Our target is thioredoxin from Pseudobdellovibrionaceae, with this sequence: MEILTIETFKEKVFDFTEHKEWVFKGQKPAIIDFYADWCGPCHQLNPILQDTEEIFKDRVNFYKVNTEESPELSALFEVQSIPALLFIPLGEEPAMSAGVIPRDKLEQAIKEIFKLI

Our starting binder is a nanobody of 124 residues: QVKLEESGGGLVQAGGSLRLSCAASERLNVFYTWAWFRQAPGAEREFVAVIAGLLGGTYYADSVKGRFTISRDNAKVTVYLQMNNLKREDTAVYFCAVRRGIRARLDESEYQYWGQGTQVTVSS

Folding the sequences together gives this model.
């Protein structure tokens, strides 16, 4: 699962220096996990995300943002508690979910938000 | 449930200024977008100004561009509409509106939360 920097975020997700509004650059729906190494609940979420990525990797891009290494990205979305998941559909607006989510609820959210089977 | 309350309306002479405020019942993060609409007597409600949730991009109706400024406080509980060089055609009820979404939208059907409106009357 790729860890985004500010530069790779601008290339793959959204170049906030070129636009004053959300313009998604990706070709597939994406999920971004905002985490920190000190965050215990973030470690609980990791295996759930890894299993989910295996199921959806050809239809959904999975990314991580280390909130300590890239505080500008967490500030952009006003991430106030971690873990947080940013769901980015194609053609629709992103949505944020806070906290650890069970595997079955994460799979359901992916199918509903991204309109997948 | 987001609740919105407008204030700052009133009677003003042409060429004058007013500042409208809209207070939300809770802080609205960057996933909410704020707008002002207005409705003159006998007319349909029309878009005035919008400030996008993410990065705060602003857009204005052509009729108010250069005269009106939308802004949002740092706490994201209040949005303002600074109205300068007011004209008689600016007379209307002004409505604050909020949508769930990070992008600016000009169509009122995109907005889920509305205030009661505040009257602005511009005398000649």
């Amino acid at each position: 699962m790729e860890i985004l920097t500010i530069e790779t975020f601008k290339e793959k997700v959204f170049d906030f220096t070129e636009h004053k509004e959300w313009v998604f650059k990706g070709q597939k729906p994406a999920i971004i996990d905002f985490y920190a190494d000190w965050c215990g609940p973030c470690h609980q979420l990791n295996p759930i995300l890894q299993d989910t990525e295996e199921i959806f990797k050809d239809r959904v891009n999975f990314y991580k943002v280390n909130t300590e290494e890239s505080p500008e990205l967490s500030a952009l979305f006003e991430v106030q508690s971690i873990p947080a998941l940013l769901f980015i559909p194609l053609g629709e607006e992103p949505a944020m979910s806070a906290g650890v989510i069970p595997r079955d609820k994460l799979e359901q959210a992916i199918k509903e938000i991204f309109k997948l089977i | 449930q987001v609740k919105l309350e407008e204030s700052g309306g009133g009677l003003v002479q042409a060429g004058g200024s007013l500042r409208l405020s809209c207070a939300a019942s809770e802080r609205l993060n960057v996933f909410y977008t704020w707008a002002w609409f207005r409705q003159a007597p006998g007319a349909e409600r029309e878009f005035v100004a919008v400030i996008a949730g993410l990065l705060g991009g602003t857009y204005y109706a052509d009729s108010v561009k250069g005269r009106f400024t939308i802004s949002r406080d740092n706490a994201k509980v209040t949005v303002y509409l600074q109205m300068n060089n007011l004209k008689r055609e600016d007379t209307a009820v002004y409505f604050c509106a909020v949508r769930r979404g990070i992008r600016a939208r000009l169509d009122e059907s995109e907005y889920q939360y509305w205030g009661q409106g505040t009257q602005v009357t511009v005398s000649s």

Let's look at the site. The target offers a hydrophobic patch that includes Phe14, Trp22, Leu76, Phe77, Leu86, Pro94 and Met96, along with the acidic residues Glu21, Glu78 and Glu93. The nanobody reaches it with all three binding loops, CDR1, CDR2 and CDR3. Every structure and binding effect here is a computed prediction, not an experimental finding. Each candidate is made from the best design so far and compared with it.

## Candidate 1: Gly101Lys

As a result of Gly101Lys in CDR3, much of the predicted affinity is lost. The glycine only grazes the target's Glu93, and with lysine the binder has no reliable pose. A positive charge near a glutamate sounds attractive, but this loop may need glycine's small size or backbone freedom. We keep the starting design.

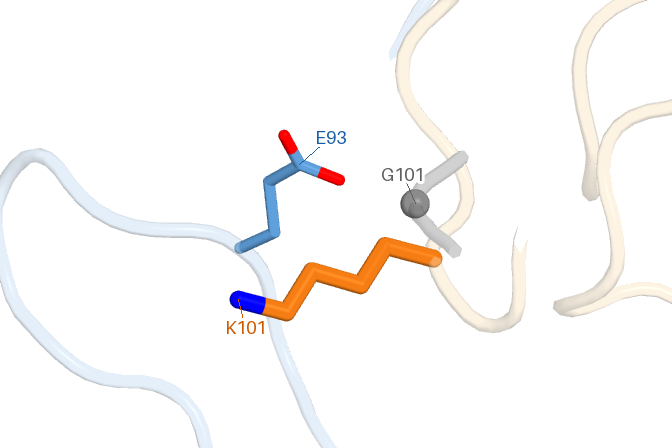
Gly101Lys beside the target's Glu93, with the old side chain in gray, the new one in orange and the target in blue. These views use one predicted model apiece and draw its polar contacts as dashes; the discussion ignores those that don't recur across predictions.

## Candidate 2: Phe31Tyr

Phe31Tyr, within CDR1, is predicted to strongly disfavor binding. The phenylalanine rests against the target's Phe77, Leu86 and Met96, while the tyrosine variant cannot be placed with confidence. All we have added is a hydroxyl, which probably finds no partner in such oily surroundings.

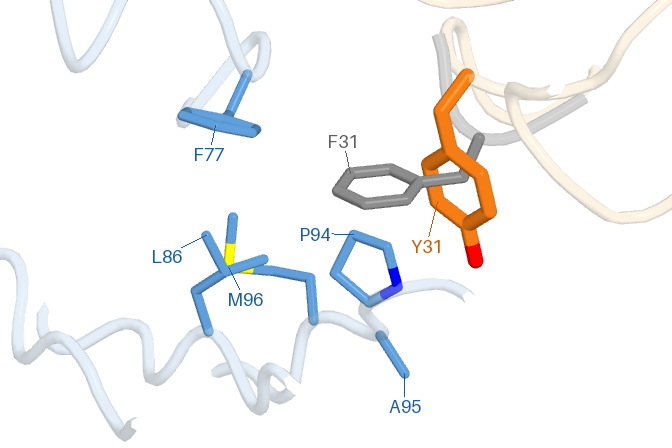
Phe31Tyr laid onto the earlier pose, among the target's Phe77, Leu86, Pro94, Ala95 and Met96.

## Candidate 3: Arg100Leu

With Arg100Leu in CDR3, the binder is expected to bind far less tightly. The arginine hardly reaches the target's Glu93, yet without it no convincing complex forms. Direct contacts don't explain this; its charge or its effect on loop shape may matter.

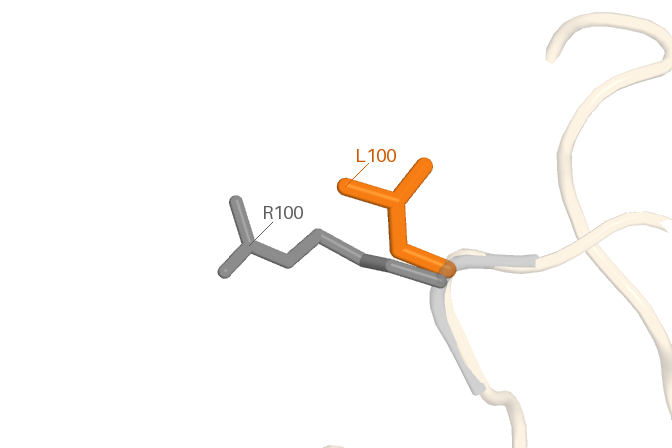
Arg100Leu laid onto the earlier pose, with no target residue close enough to draw.

## Candidate 4: Leu54Ile

The Leu54Ile variant, edited in CDR2, is predicted to bind more tightly than the best design so far. Both side chains lie against the target's Trp22, Leu76 and Phe77, but isoleucine trades Phe14 for Glu21. Nearby, the binder's Gly57 and Thr58 gain backbone hydrogen bonds to the target's Lys20, and its Tyr59 settles against that lysine, while its Ala52 slips away from Glu21.

Isoleucine branches closer to the backbone, so it may reseat the loop while staying hydrophobic. We carry Ile54 forward.

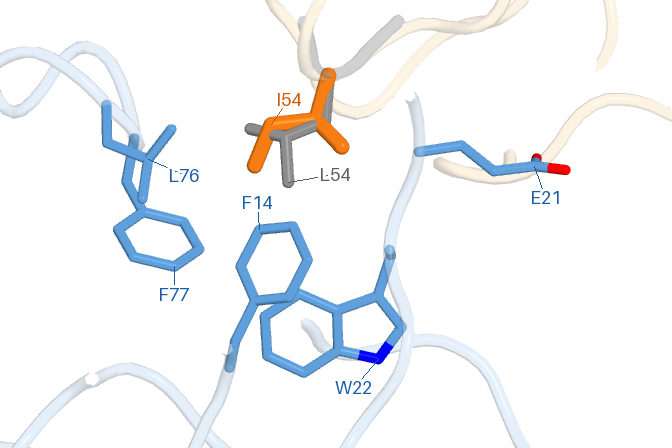
Leu54Ile with the target's Phe14, Glu21, Trp22, Leu76 and Phe77.

## Candidate 5: Phe31Asp

The modeling suggests that Phe31Asp greatly loosens binding. In the best design so far, this CDR1 ring touches the target's Leu86, Pro94, Ala95 and Met96. With aspartate, no dependable pose emerges, plausibly because we remove the ring and put a charge against a nonpolar surface.

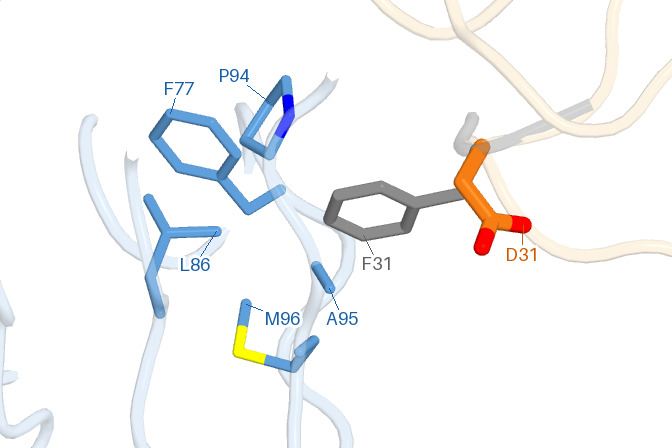
Phe31Asp laid onto the earlier pose, near the target's Phe77, Leu86, Pro94, Ala95 and Met96.

## Candidate 6: Ile54Leu and Ile102Leu

The variant with Ile54Leu and Ile102Leu is computed to engage the target about as strongly as the best design so far. Leu54 keeps the target's Leu76 and Phe77 and regains Phe14, but leaves Glu21 and Trp22. In CDR3, Leu102 does what isoleucine does, touching the target's Trp22 and Pro94 and hydrogen bonding through its backbone to Glu93. The edits could be offsetting each other, but we can't separate them, and neither is kept.

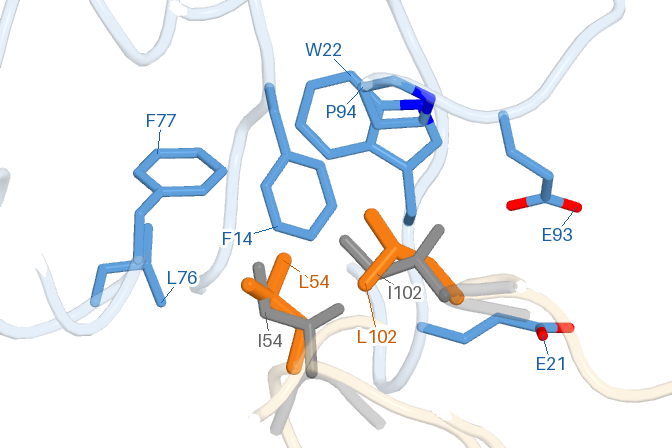
Ile54Leu and Ile102Leu with target residues including Phe14, Trp22, Phe77 and Pro94.

## Candidate 7: Ala104Thr

As a result of Ala104Thr in CDR3, predicted affinity falls sharply. The alanine's backbone hydrogen bonds to the target's Glu21, whereas the threonine variant finds no trustworthy placement. A branched side chain may be hard to fit where the backbone comes so close.

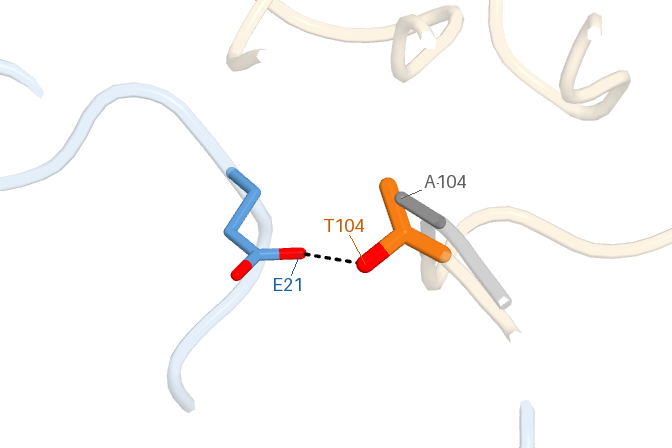
Ala104Thr beside the target's Glu21.

## Candidate 8: Ala52Lys and Tyr59Asn

Ala52Lys and Tyr59Asn, both within CDR2, together are predicted to heavily disfavor binding. Beforehand, Ala52 just brushes the target's Glu21, while Tyr59 leans on Lys20 and Glu21 and hydrogen bonds to the latter. Afterward, the pose is uncertain. Lysine may crowd the interface, asparagine may be too short to replace the ring, or both.

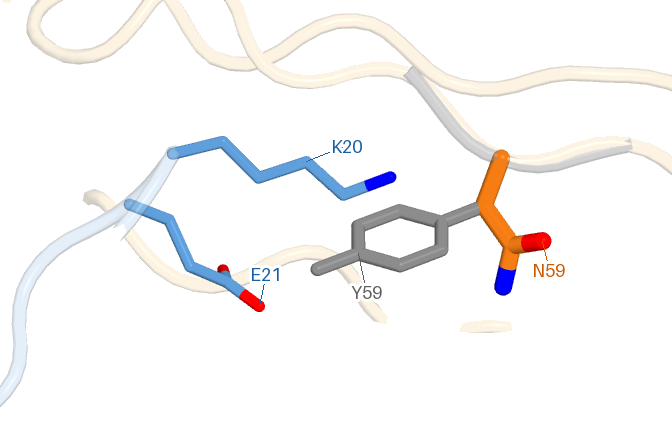
Tyr59Asn laid onto the earlier pose, with the target's Lys20 and Glu21.

## Candidate 9: Arg103Lys

With Arg103Lys in CDR3, the binder is expected to bind about as tightly. Lysine still lies against the target's Trp22 and Glu93, although the backbone hydrogen bond to Glu93 goes, and the binder's Phe31 loses the target's Ala95. Another long, positive side chain seems adequate here. With nothing gained, Arg103 stays.

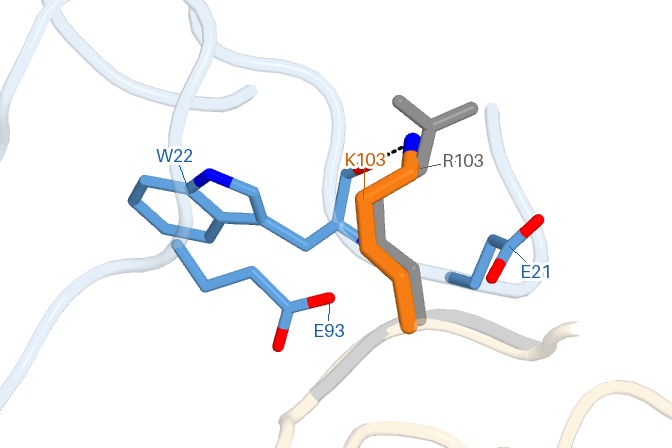
Arg103Lys with the target's Glu21, Trp22 and Glu93.

## Candidate 10: Arg27Glu

The Arg27Glu variant is predicted to bind much less tightly than the best design so far. This CDR1 arginine forms a salt bridge with the target's Glu78, and reversing its charge leaves no credible pose. The likely reason is that attraction becomes repulsion.

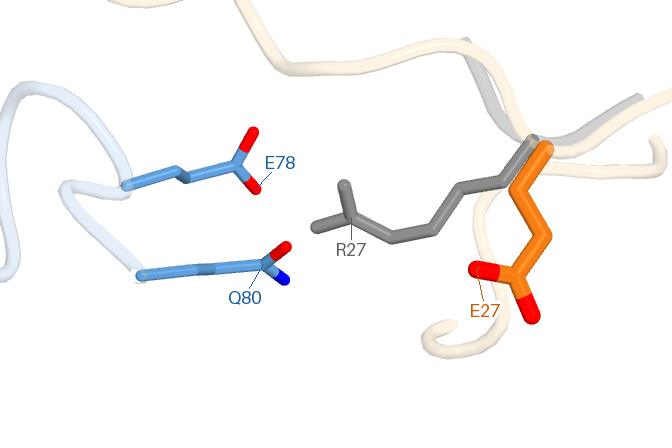
Arg27Glu laid onto the earlier pose, near the target's Glu78 and Gln80.

## Candidate 11: Phe31Tyr

The modeling suggests that Phe31Tyr, now in the presence of Ile54, loosens binding a great deal. Phenylalanine sits against the target's Leu86, Pro94, Ala95 and Met96, and tyrosine again gives no well-defined complex. The change in CDR2 apparently makes this patch no more welcoming to a hydroxyl.

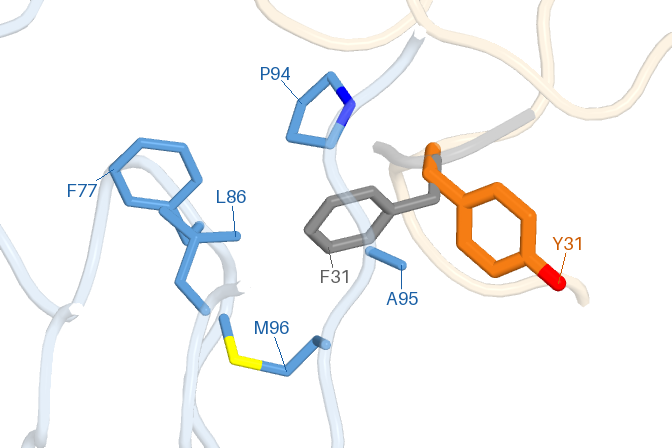
Phe31Tyr laid onto the earlier pose, with the target's Phe77, Leu86, Pro94, Ala95 and Met96.

## Candidate 12: Ile102Met

The Ile102Met variant is computed to engage the target more strongly than the best design so far. Methionine preserves this CDR3 position's contacts with the target's Trp22 and Pro94, and its backbone hydrogen bond to Glu93, and it also reaches Phe77. Next door, the binder's Arg103 gains a salt bridge with Glu93.

A longer, flexible, unbranched side chain seems to extend farther across the aromatic patch. We carry Met102 forward with Ile54.

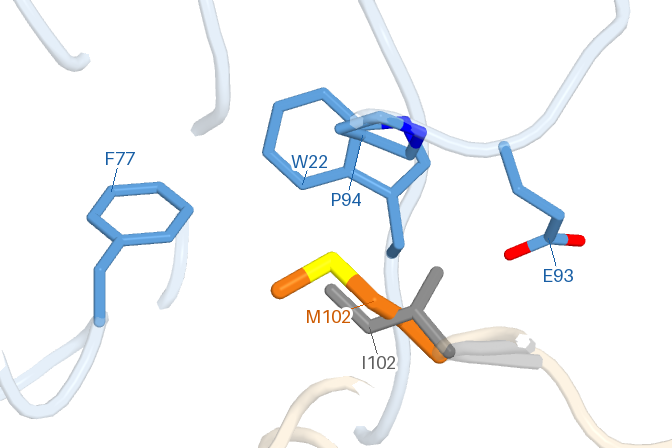
Ile102Met with the target's Trp22, Phe77, Glu93 and Pro94.

## Candidate 13: Ala104Ser

As a result of Ala104Ser, a great deal of predicted affinity is lost. Alanine's backbone hydrogen bond to the target's Glu21 disappears, serine finds no lasting contact, and the binder shifts. Its Phe31 leaves the target's Pro94, its framework Lys76 stops packing against Glu78, and its Arg103 loses the backbone hydrogen bond to Glu93. In this setting, one small edit appears to disturb the seating of the whole binder.

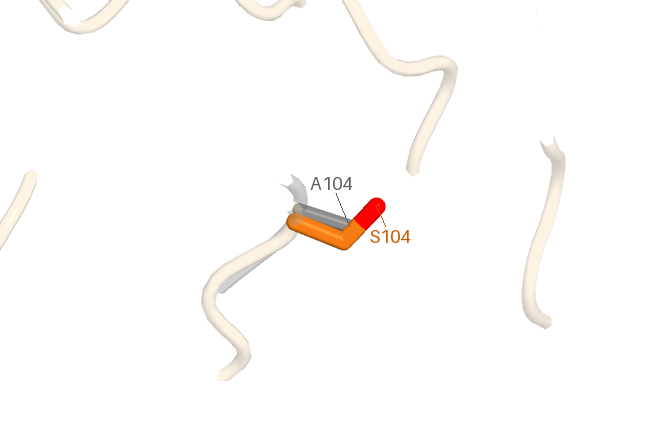
Ala104Ser with the old binder laid onto the new pose and no target residue close enough to draw.

## Candidate 14: Arg103Leu

Arg103Leu, within CDR3, is predicted to strongly disfavor binding. Leucine retains the packing against the target's Trp22 and Glu93, and the backbone hydrogen bond, but cannot make the salt bridge. The binder's Gly57 and Thr58 also lose their hydrogen bonds to the target's Lys20. Since lysine is tolerated in an earlier design, positive charge looks like the important feature here.

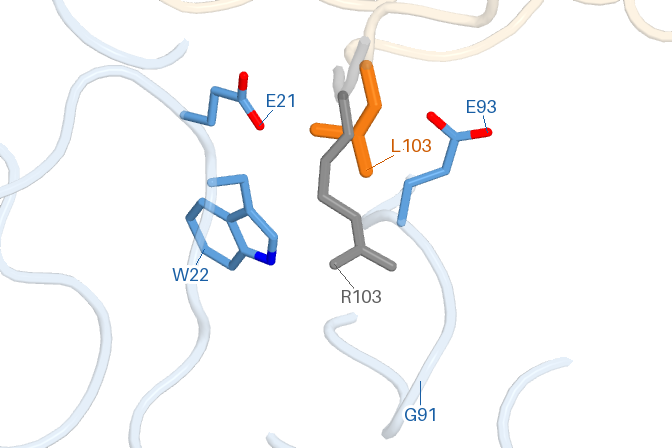
Arg103Leu with the target's Glu21, Trp22, Gly91 and Glu93.

## Candidate 15: Gly57Ala and Ala104Ser

With Gly57Ala in CDR2 and Ala104Ser in CDR3, the binder is expected to bind more tightly. Ala57 rests against the target's Lys20, replacing glycine's backbone-to-backbone hydrogen bond. Ser104 keeps the backbone hydrogen bond to the target's Glu21 and adds another through its hydroxyl. The binder's Ala52 returns to Glu21 as Ile54 leaves it, and its Thr58 and Tyr59 let go of Lys20.

Notice that serine alone fares badly in this same parent design. Ala57 may seat the binder so that the hydroxyl can reach its partner, although we haven't seen what Ala57 does by itself. We carry both edits forward.

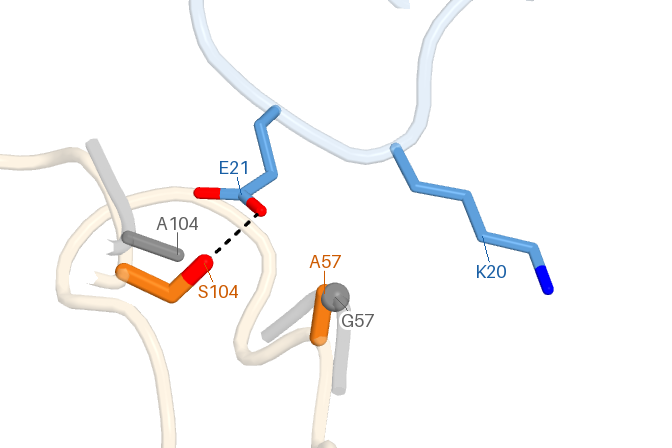
Gly57Ala and Ala104Ser with the target's Lys20 and Glu21.

## Candidate 16: Ala52Gly and Ile54Leu

The modeled complex suggests that Ala52Gly with Ile54Leu loosens binding relative to the best design so far. Glycine gives up alanine's contact with the target's Glu21. Leu54 keeps the target's Trp22, Leu76 and Phe77 and adds Phe14, and the binder's Arg103 picks up a backbone hydrogen bond to Glu93. Added contacts evidently needn't mean improvement. The missing methyl or the changed branching could be responsible.

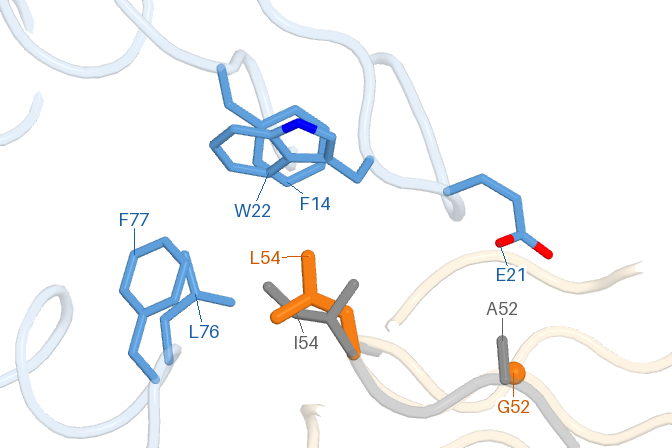
Ile54Leu and Ala52Gly with the target's Phe14, Glu21, Trp22, Leu76 and Phe77.

## Candidate 17: Arg100Gln and Ser104Leu

The variant with Arg100Gln and Ser104Leu is computed to engage the target far less strongly. Neither residue at binder position 100 holds a stable contact. Leu104 loses serine's hydrogen bonds and only skims the target's Glu21, and the binder's Ala52 and Tyr59 lose that glutamate too. Leucine's bulk may disrupt this cluster, but losing Arg100 could also contribute.

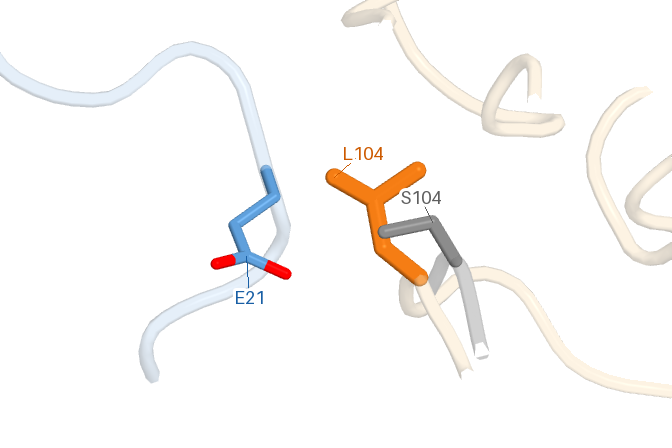
Ser104Leu beside the target's Glu21.

## Candidate 18: Ser104Pro

As a result of Ser104Pro, predicted affinity drops. Proline touches the target's Glu21, but has neither a backbone NH nor a hydroxyl to donate to it, which probably explains the loss. The binder's Ala52 and Tyr59 also stop packing against Glu21. We keep serine.

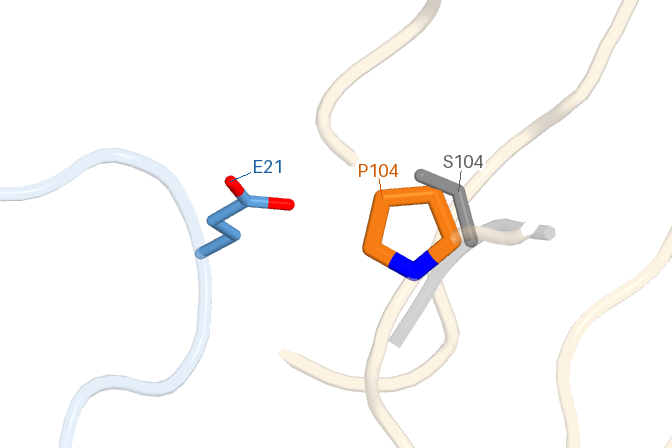
Ser104Pro beside the target's Glu21.

## What this target wants

The best design overall is candidate 15, carrying Leu54Ile, Gly57Ala, Ile102Met and Ala104Ser, and it is predicted to bind far better than the start, with a confidently modeled interface.

Here is its sequence: QVKLEESGGGLVQAGGSLRLSCAASERLNVFYTWAWFRQAPGAEREFVAVIAGILGATYYADSVKGRFTISRDNAKVTVYLQMNNLKREDTAVYFCAVRRGMRSRLDESEYQYWGQGTQVTVSS

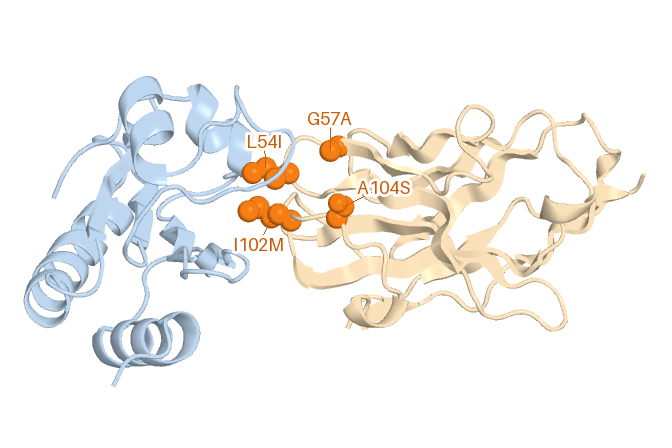
The whole final complex, with the target pale blue, the binder pale orange and the side chains that differ from the start as orange spheres.

So what do the predictions favor? On the hydrophobic patch, they favor nonpolar binder side chains of particular shapes: phenylalanine at 31, isoleucine at 54 and methionine at 102, all meeting the target's Phe77. The binder's Val30 and Leu55 add packing, though neither is varied here.

Toward the target's Glu78 and Glu93, they favor positive charge, from the binder's Arg27 and Arg103 respectively, alongside the untested salt bridges of its Lys76 and Arg99. Around the target's Lys20 and Glu21, they favor small side chains and hydrogen bond donors: the binder's Ala52 and Tyr59, and Ser104 when accompanied by Ala57.

They argue against polar groups at binder position 31, negative charge at 27, loss of charge at 103, and bulk, branching or proline at 104. They also favor keeping the binder's Arg100 and Gly101, a reminder that a residue can matter while scarcely touching the target.